A tyrosine on one of the target's helices, touched by three residues of the starting binder at once, is the landmark of this site, which spans helices and a neighbouring strand. The target is a GIY-YIG domain-containing protein from Cafeteria roenbergensis virus, possibly a single domain of it, and the binder is a nanobody. All structures and effects here are computed, and no binding was measured.

Target sequence: MNNYNLYLLTHTIHNRTYLGITNNLQRRIRQHNCEIKGGARYTSSFLLGGNWEYHFIKGKLTKSQALSYERTIKNMRRKGKGKTPVERRMYLIYKVCINLND

Starting nanobody: QVQLQESGGGLVQPGGSLRLSCSASGSILSINKMGWYRQALGKQRELVANIIGDVLTRYIDSVKGRFTISRDNAKNMVYLQMNSLKPEDTAVYFCNADLFTRESPYFAADYWGQGTQVTVSS

Backbone model:
């Protein structure tokens, strides 16, 4: 099944990002914003206003592909380039999965 | 050099329909998201709809059920089908894209079209 997504969140008021995967983008963003249970510990800790929003999505992945991309990018976090967390994460995303569109 | 070109605006009666088109051209490597913003006279530019990663569409509440965004990845096109138009939809509509270029492949940037006028009036 090719129903998984790799995604990057940005926060509307904090200079923070979150990389994850899901097979249900609409439920997952609600979880991250604490509208329903099941959010991540990191994103749930930002309760000072504003919201998490999707900044990047690569869809139509198998679960295995999504997990592989997520792991690879997280293992490379110290190799990101850019002035902001968003730029550094997008740099890694581009290197790992954007150029691999067959 | 990236260019976004809108078309399809015009004058319509209330209840009418328009279809906006936007083409993206230039040294484009990858498009992260495309969408439509609008700005009415004397107001701030607001998101209308966007499509992220060719899988997630989002709409503001005032247009849900009336507007449909779609994307043709092979042609780098985004469309906005606008049905049941109301006078409050009158605005300049801007195409927006967040994308990587071959000149700056590591840093996505936002690009904007020049806008197309939509006027809903009897």
């Amino acid at each position: 099944m090719n129903n998984y997504n790799l995604y990057l969140l940005t926060h509307t008021i904090h200079n923070r990002t979150y990389l994850g995967i899901t097979n249900n983008l609409q439920r997952r963003i609600r979880q991250h914003n604490c509208e329903i249970k099941g959010g991540a510990r990191y994103t749930s800790s930002f309760l000072l206003g504003g919201n998490w929003e999707y900044h990047f999505i690569k869809g139509k992945l198998t679960k295995s592909q999504a997990l592989s991309y997520e792991r690879t990018i997280k293992n490379m976090r110290r190799k990101g380039k850019g002035k902001t967390p968003v730029e550094r994460r997008m740099y890694l995303i581009y290197k790992v999965c954007i150029n691999l569109n067959d | 050099q990236v260019q976004l070109q809108e078309s399809g605006g015009g004058l319509v009666q209330p209840g009418g329909s328009l279809r906006l088109s936007c083409s993206a051209s230039g040294s484009i490597l990858s498009i992260n998201k495309m969408g439509w913003y609008r700005q009415a006279l004397g107001k701030q530019r607001e998101l209308v709809a966007n499509i992220i990663g060719d899988v997630l569409t989002r709409y503001i509440d005032s247009v849900k059920g009336r507007f449909t965004i779609s994307r043709d990845n092979a042609k780098n096109m985004v469309y906005l089908q606008m049905n049941s138009l109301k006078p409050e939809d009158t605005a300049v509509y801007f195409c927006n894209a967040d994308l990587f270029t071959r000149e700056s492949p590591y840093f996505a940037a936002d690009y904007w079209g020049q806008g197309t006028q939509v006027t809903v009036s009897s």

Numbering runs sequentially along each chain, without an antibody scheme. Mutations are always in the binder, and each variant is compared with the baseline, the best design so far.

## Variant 1: N32G and Y106P

Binder Asn32, in CDR1, hydrogen-bonds to the backbone of target His55 and touches target Phe56. Binder Tyr106, in CDR3, rests against target Tyr91, Lys95 and the landmark, Tyr94. Replacing both is predicted to impair binding. No reliable pose emerges, perhaps because two contact points are stripped at once.

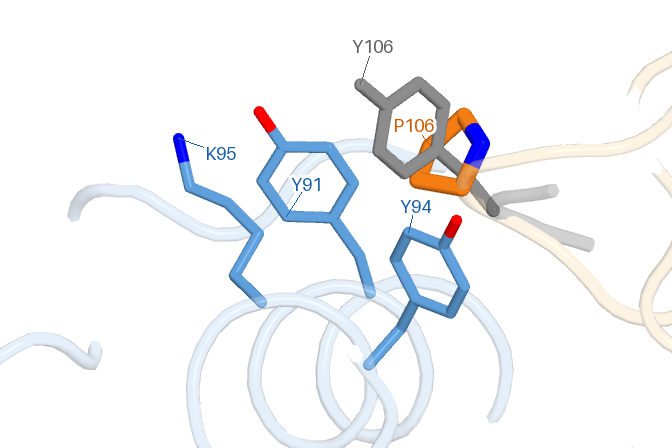
Y106P beside target Tyr91, Tyr94 and Lys95, with the old side chain gray, the new one orange and target residues blue. Here and below, any dashes link polar atoms that lie close in one sampled model; some don't hold up in repeat predictions, and the text doesn't count them.

## Variant 2: S30E and G53E

Binder Ser30 grazes target Ile98, while Gly53, in CDR2, grazes target Ile57 and Gly59. Predicted binding falls sharply with the two glutamates. The placement is uncertain, but bulky charges may fit poorly beside these nonpolar residues.

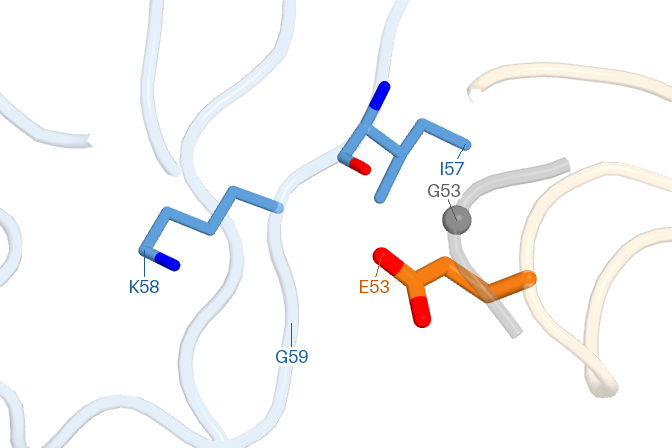
G53E near target Ile57, Lys58 and Gly59.

## Variant 3: N32D and L56V

Binder Asn32 contacts the target strand, and Leu56, in CDR2, lies against target Leu25, Tyr54 and Ile57. This pair is predicted to impair binding severely. There is no dependable pose to inspect. Aspartate loses the amide's hydrogen-bond donor, and valine may be too short for the hydrophobic patch.

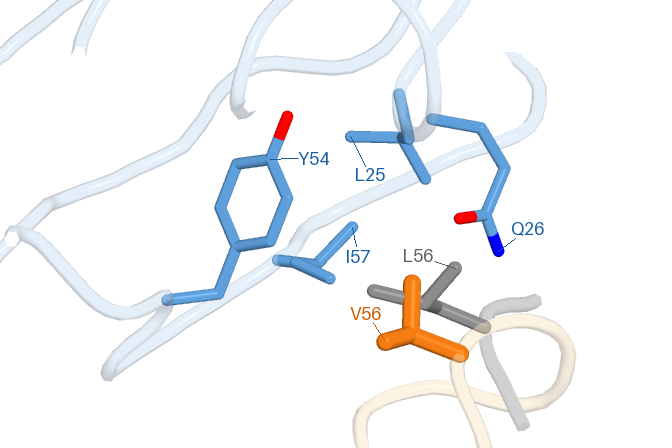
L56V among target Leu25, Gln26, Tyr54 and Ile57.

## Variant 4: I52F and Y106I

Binder Ile52 touches target Ile57, and Tyr106 covers target Tyr91, Tyr94 and Lys95. Modelled binding weakens, and the complex is poorly defined. Crowding at 52 or the loss of the ring at 106 could be responsible.

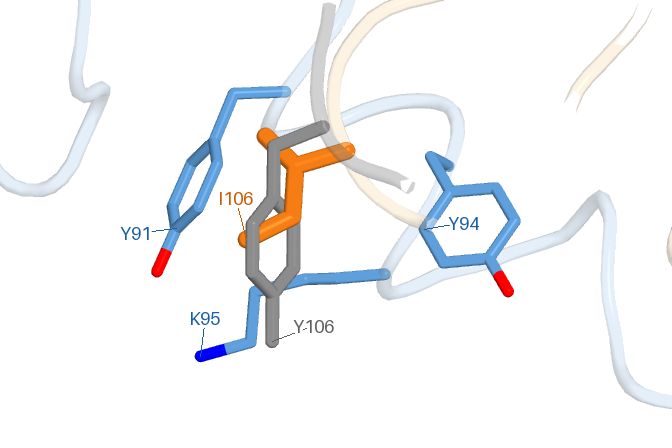
Y106I beside target Tyr91, Tyr94 and Lys95.

## Variant 5: G53H and L56I

Binder Gly53 skims target Ile57 and Gly59, next to Leu56 on its hydrophobic patch. A large loss of binding is predicted, with no trustworthy pose. Leucine to isoleucine is a modest change, so suspicion falls on position 53, which may have little room for a side chain.

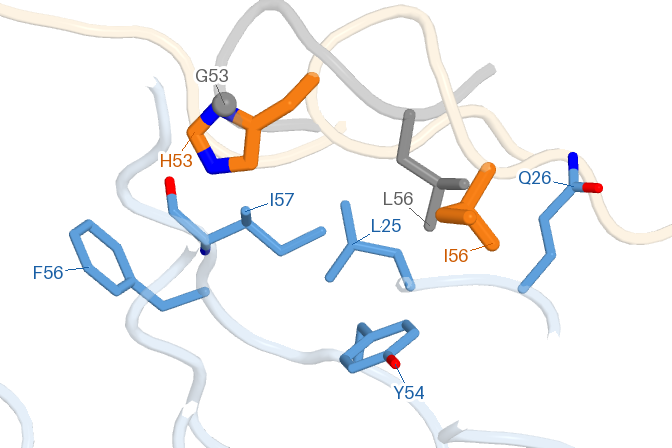
L56I and G53H with target Leu25, Gln26, Tyr54, Phe56 and Ile57.

## Variant 6: V55I

Binder Val55 sits against target Ile57 and Gly59. Adding one carbon is predicted to leave binding about the same, so the baseline stands. Ile55 keeps only the Gly59 contact, while binder Arg58 gains a salt bridge to target Glu53, changes that may offset each other.

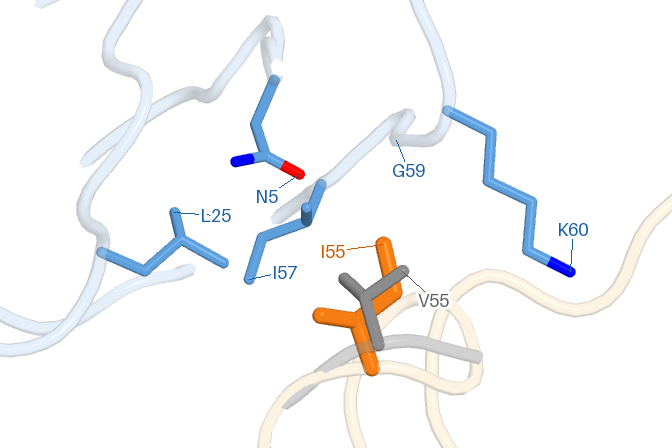
V55I with target Asn5, Leu25, Ile57, Gly59 and Lys60.

## Variant 7: L56F

Binder Leu56 contacts target Leu25, Tyr54 and Ile57. Phenylalanine here is predicted to improve binding and enters the baseline. The ring keeps all three partners and reaches target Gln26, probably covering the patch more fully. Binder Arg58 also pairs with target Glu53, although Asn32 loses its hydrogen bond.

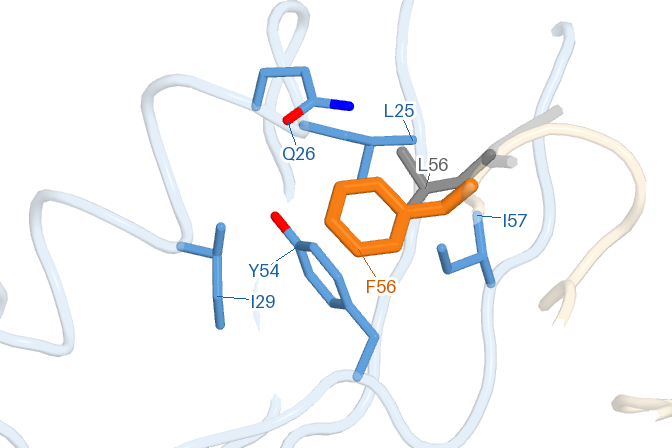
L56F among target Leu25, Gln26, Ile29, Tyr54 and Ile57.

## Variant 8: V55T and F56K

Binder Val55 touches target Ile57, and binder Phe56 spans target Leu25, Gln26, Tyr54 and Ile57. Making both polar is predicted to impair binding greatly. No convincing pose is found, plausibly because burying a lysine's charge against hydrophobic residues is costly.

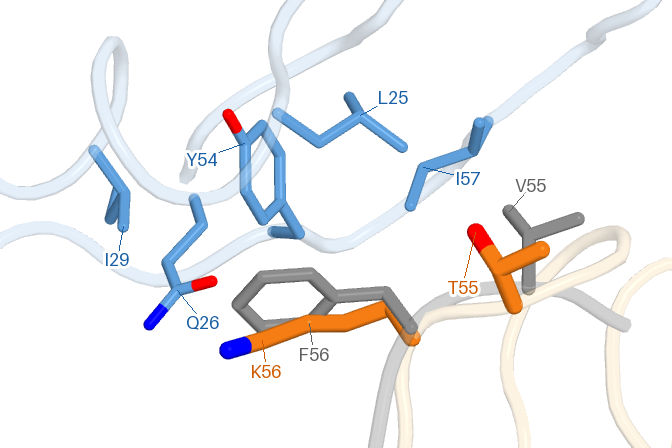
F56K and V55T near target Leu25, Gln26, Ile29, Tyr54 and Ile57.

## Variant 9: N32Y and F56R

Binder Asn32 now touches only target Phe56, while the binder's own Phe56 occupies the Leu25 patch on the target. Computed binding drops steeply, and the binder cannot be placed with confidence. Arginine, like lysine, brings charge to a greasy surface, making it the likelier cause.

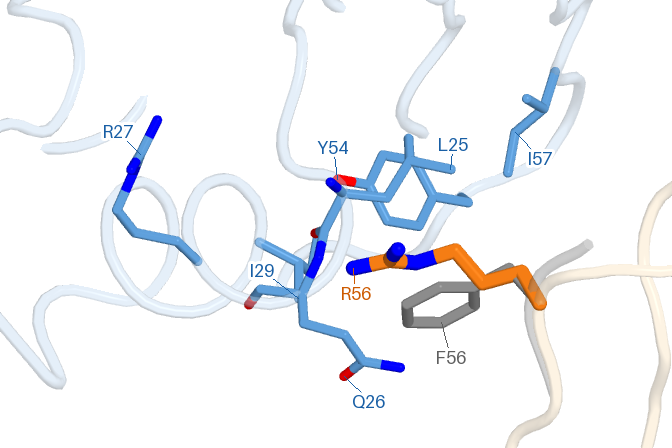
F56R, laid onto the baseline's pose, with target Leu25, Gln26, Arg27, Ile29, Tyr54 and Ile57.

## Variant 10: F56I and F107Y

Binder Phe56 covers its patch, and Phe107, in CDR3, contacts target Lys81 and Tyr91. Little change in binding is predicted, and neither mutation is kept. Ile56 loses target Gln26 but holds the hydrophobic partners, while Tyr107 shifts to target Glu87 and Met90. Isoleucine seems tolerable at 56, at least in this pairing.

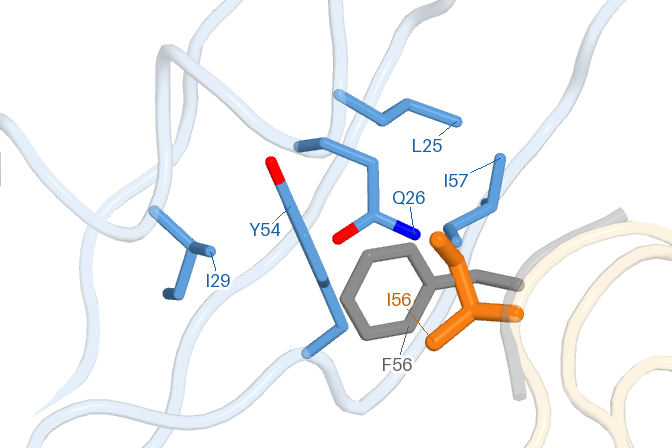
F56I among target Leu25, Gln26, Ile29, Tyr54 and Ile57.

## Variant 11: F56L and Y106V

Binder Phe56 reverts to leucine, and Tyr106 gives up the ring that meets target Tyr91, Tyr94 and Lys95. Together they are predicted to impair binding. Leu56 misses target Gln26, Val106 misses target Lys95, and the Arg58 salt bridge disappears. Undoing L56F may be explanation enough, though valine could add to the loss.

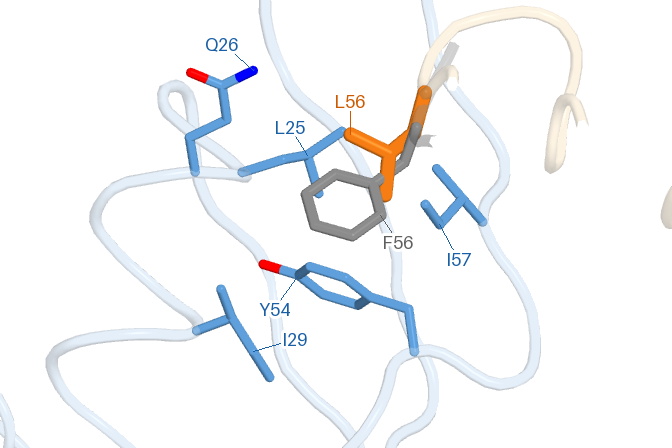
F56L among target Leu25, Gln26, Ile29, Tyr54 and Ile57.

## Variant 12: F100W and P105H

In CDR3, Phe100 lies on target Met90, Tyr94 and Ile98, and Pro105 touches target Tyr94. The pair is predicted to improve binding, and both carry forward. Trp100 adds target Phe56 and Ile93 and hydrogen-bonds to the Met90 backbone, whereas His105 only brushes target Tyr91. The wider contact looks attractive, but neither mutation can be credited alone.

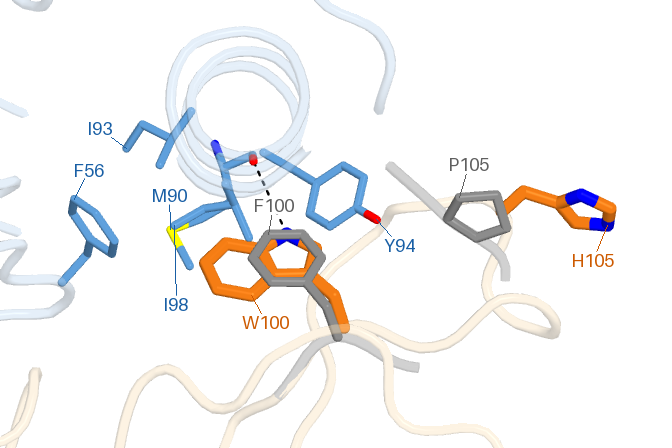
F100W and P105H with target Phe56, Met90, Ile93, Tyr94 and Ile98.

## Variant 13: W100F and A108L

Binder Trp100 bridges the target's helix and strand, and Ala108 touches target Met90. Predicted binding holds roughly steady, leaving the baseline unchanged. Phe100 retreats to target Met90, Tyr94 and Ile98, and Leu108 stays on Met90. Either tryptophan's extra contacts matter little or leucine compensates.

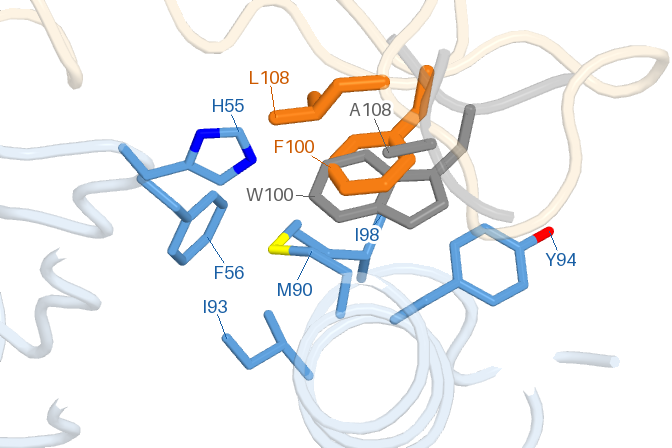
W100F and A108L with target His55, Phe56, Met90, Ile93, Tyr94 and Ile98.

## Variant 14: A108L

Binder Ala108, on target Met90, now changes alone. No real difference in binding is predicted, so alanine stays. Leu108 merely grazes target His55 and Met90. With leucine neutral by itself, tryptophan at 100 appears dispensable.

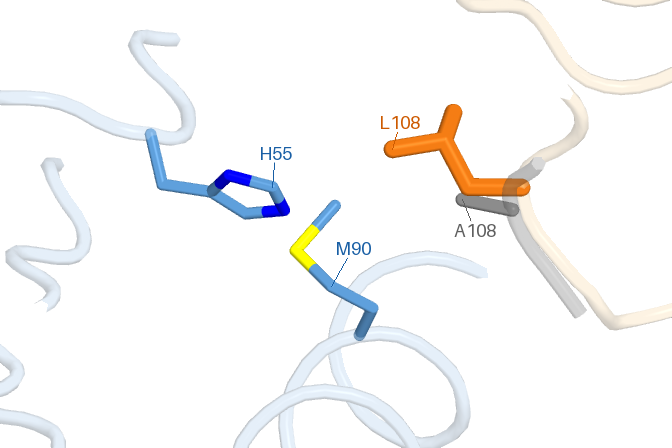
A108L beside target His55 and Met90.

## Variant 15: N32Y and D98N

Binder Asn32 hydrogen-bonds to the target His55 backbone and touches target Phe56 and Met90, while Asp98 lightly contacts target His55 and Met90. These mutations are predicted to improve binding and join the baseline. Tyr32 lies against all three target residues and hydrogen-bonds to His55, which binder Lys33 now touches too. Asn98 makes little contact. Ring packing or removal of a charge could explain the gain, and tyrosine's tolerance here points further to arginine in variant 9.

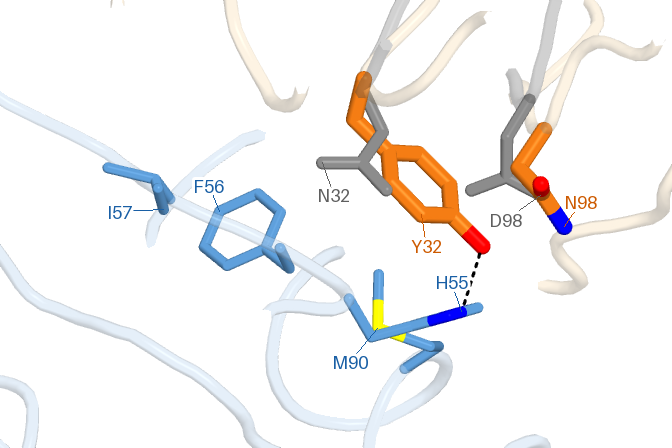
N32Y and D98N with target His55, Phe56, Ile57 and Met90.

## Variant 16: Y32F and W100F

Binder Tyr32 contacts target His55, Phe56 and Met90, and Trp100 reaches target Phe56, Met90, Ile93, Tyr94 and Ile98. With phenylalanine at both, modelled binding improves, giving a new baseline. Phe32 keeps its packing without the hydrogen bond, and Phe100 loses only Ile93, suggesting that plain rings suffice. Binder Tyr106 moves to target Lys81 and Gly82, and Phe107 picks up target Tyr94. The contacts do not single out a cause.

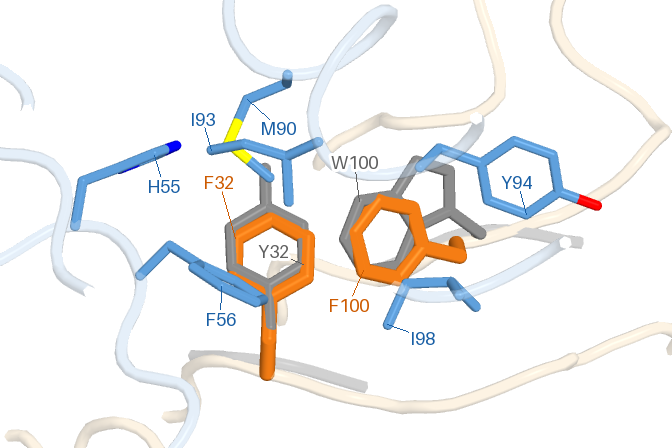
W100F and Y32F with target His55, Phe56, Met90, Ile93, Tyr94 and Ile98.

## Variant 17: F32I and Y106V

Binder Phe32 packs against target His55, Phe56 and Met90, and Tyr106 against the target's Lys81 and Gly82. Removing both rings is predicted to impair binding heavily. Ile32 loses target His55, as does binder Lys33, and Val106 settles on target Tyr91 and Tyr94. The smaller side chains probably cover the surface less well, though their effects cannot be separated.

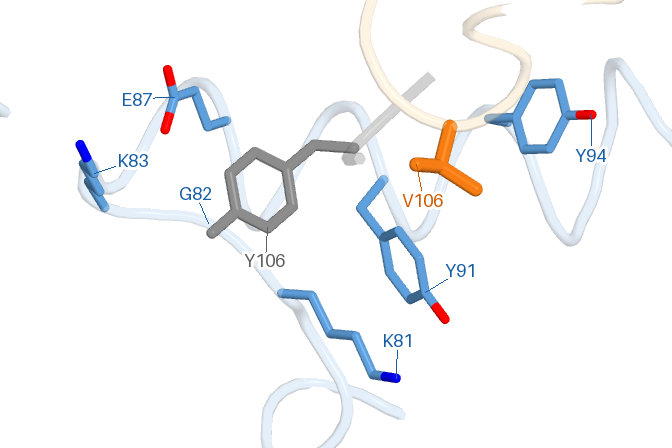
Y106V with target Lys81, Gly82, Lys83, Glu87, Tyr91 and Tyr94.

## The overall design

The best design is variant 16, carrying N32F, L56F, D98N and P105H. Its interface is confidently modelled, and it is predicted to bind far better than the start.

Final sequence: QVQLQESGGGLVQPGGSLRLSCSASGSILSIFKMGWYRQALGKQRELVANIIGDVFTRYIDSVKGRFTISRDNAKNMVYLQMNSLKPEDTAVYFCNANLFTRESHYFAADYWGQGTQVTVSS

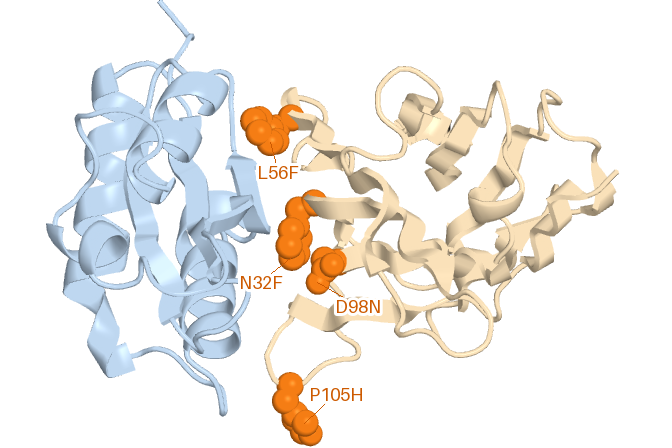
The final complex, target pale blue and binder pale orange, with side chains that differ from the start as orange spheres.

The predictions favor aromatic side chains on two neighbouring target surfaces. Binder position 56 suits phenylalanine against target Leu25, Gln26, Ile29, Tyr54 and Ile57, the only gain traced to a single mutation. Positions 32 and 100 suit rings around target Phe56 and Met90, with 32 also covering His55 and 100 reaching Tyr94 and Ile98. Binder Tyr106 and Phe107 extend the contact to the target's Lys81 loop and to Tyr91 and Tyr94. Binder Lys33 and Arg58 supply polar links to target His55 and Glu53.

Extra bulk at 55 or 108 brings no predicted benefit. The predictions disfavor charge or a short side chain at 56, glycine, aspartate or isoleucine at 32, large residues in place of Gly53, and loss of the ring at 106, although each of these warnings comes from paired mutations.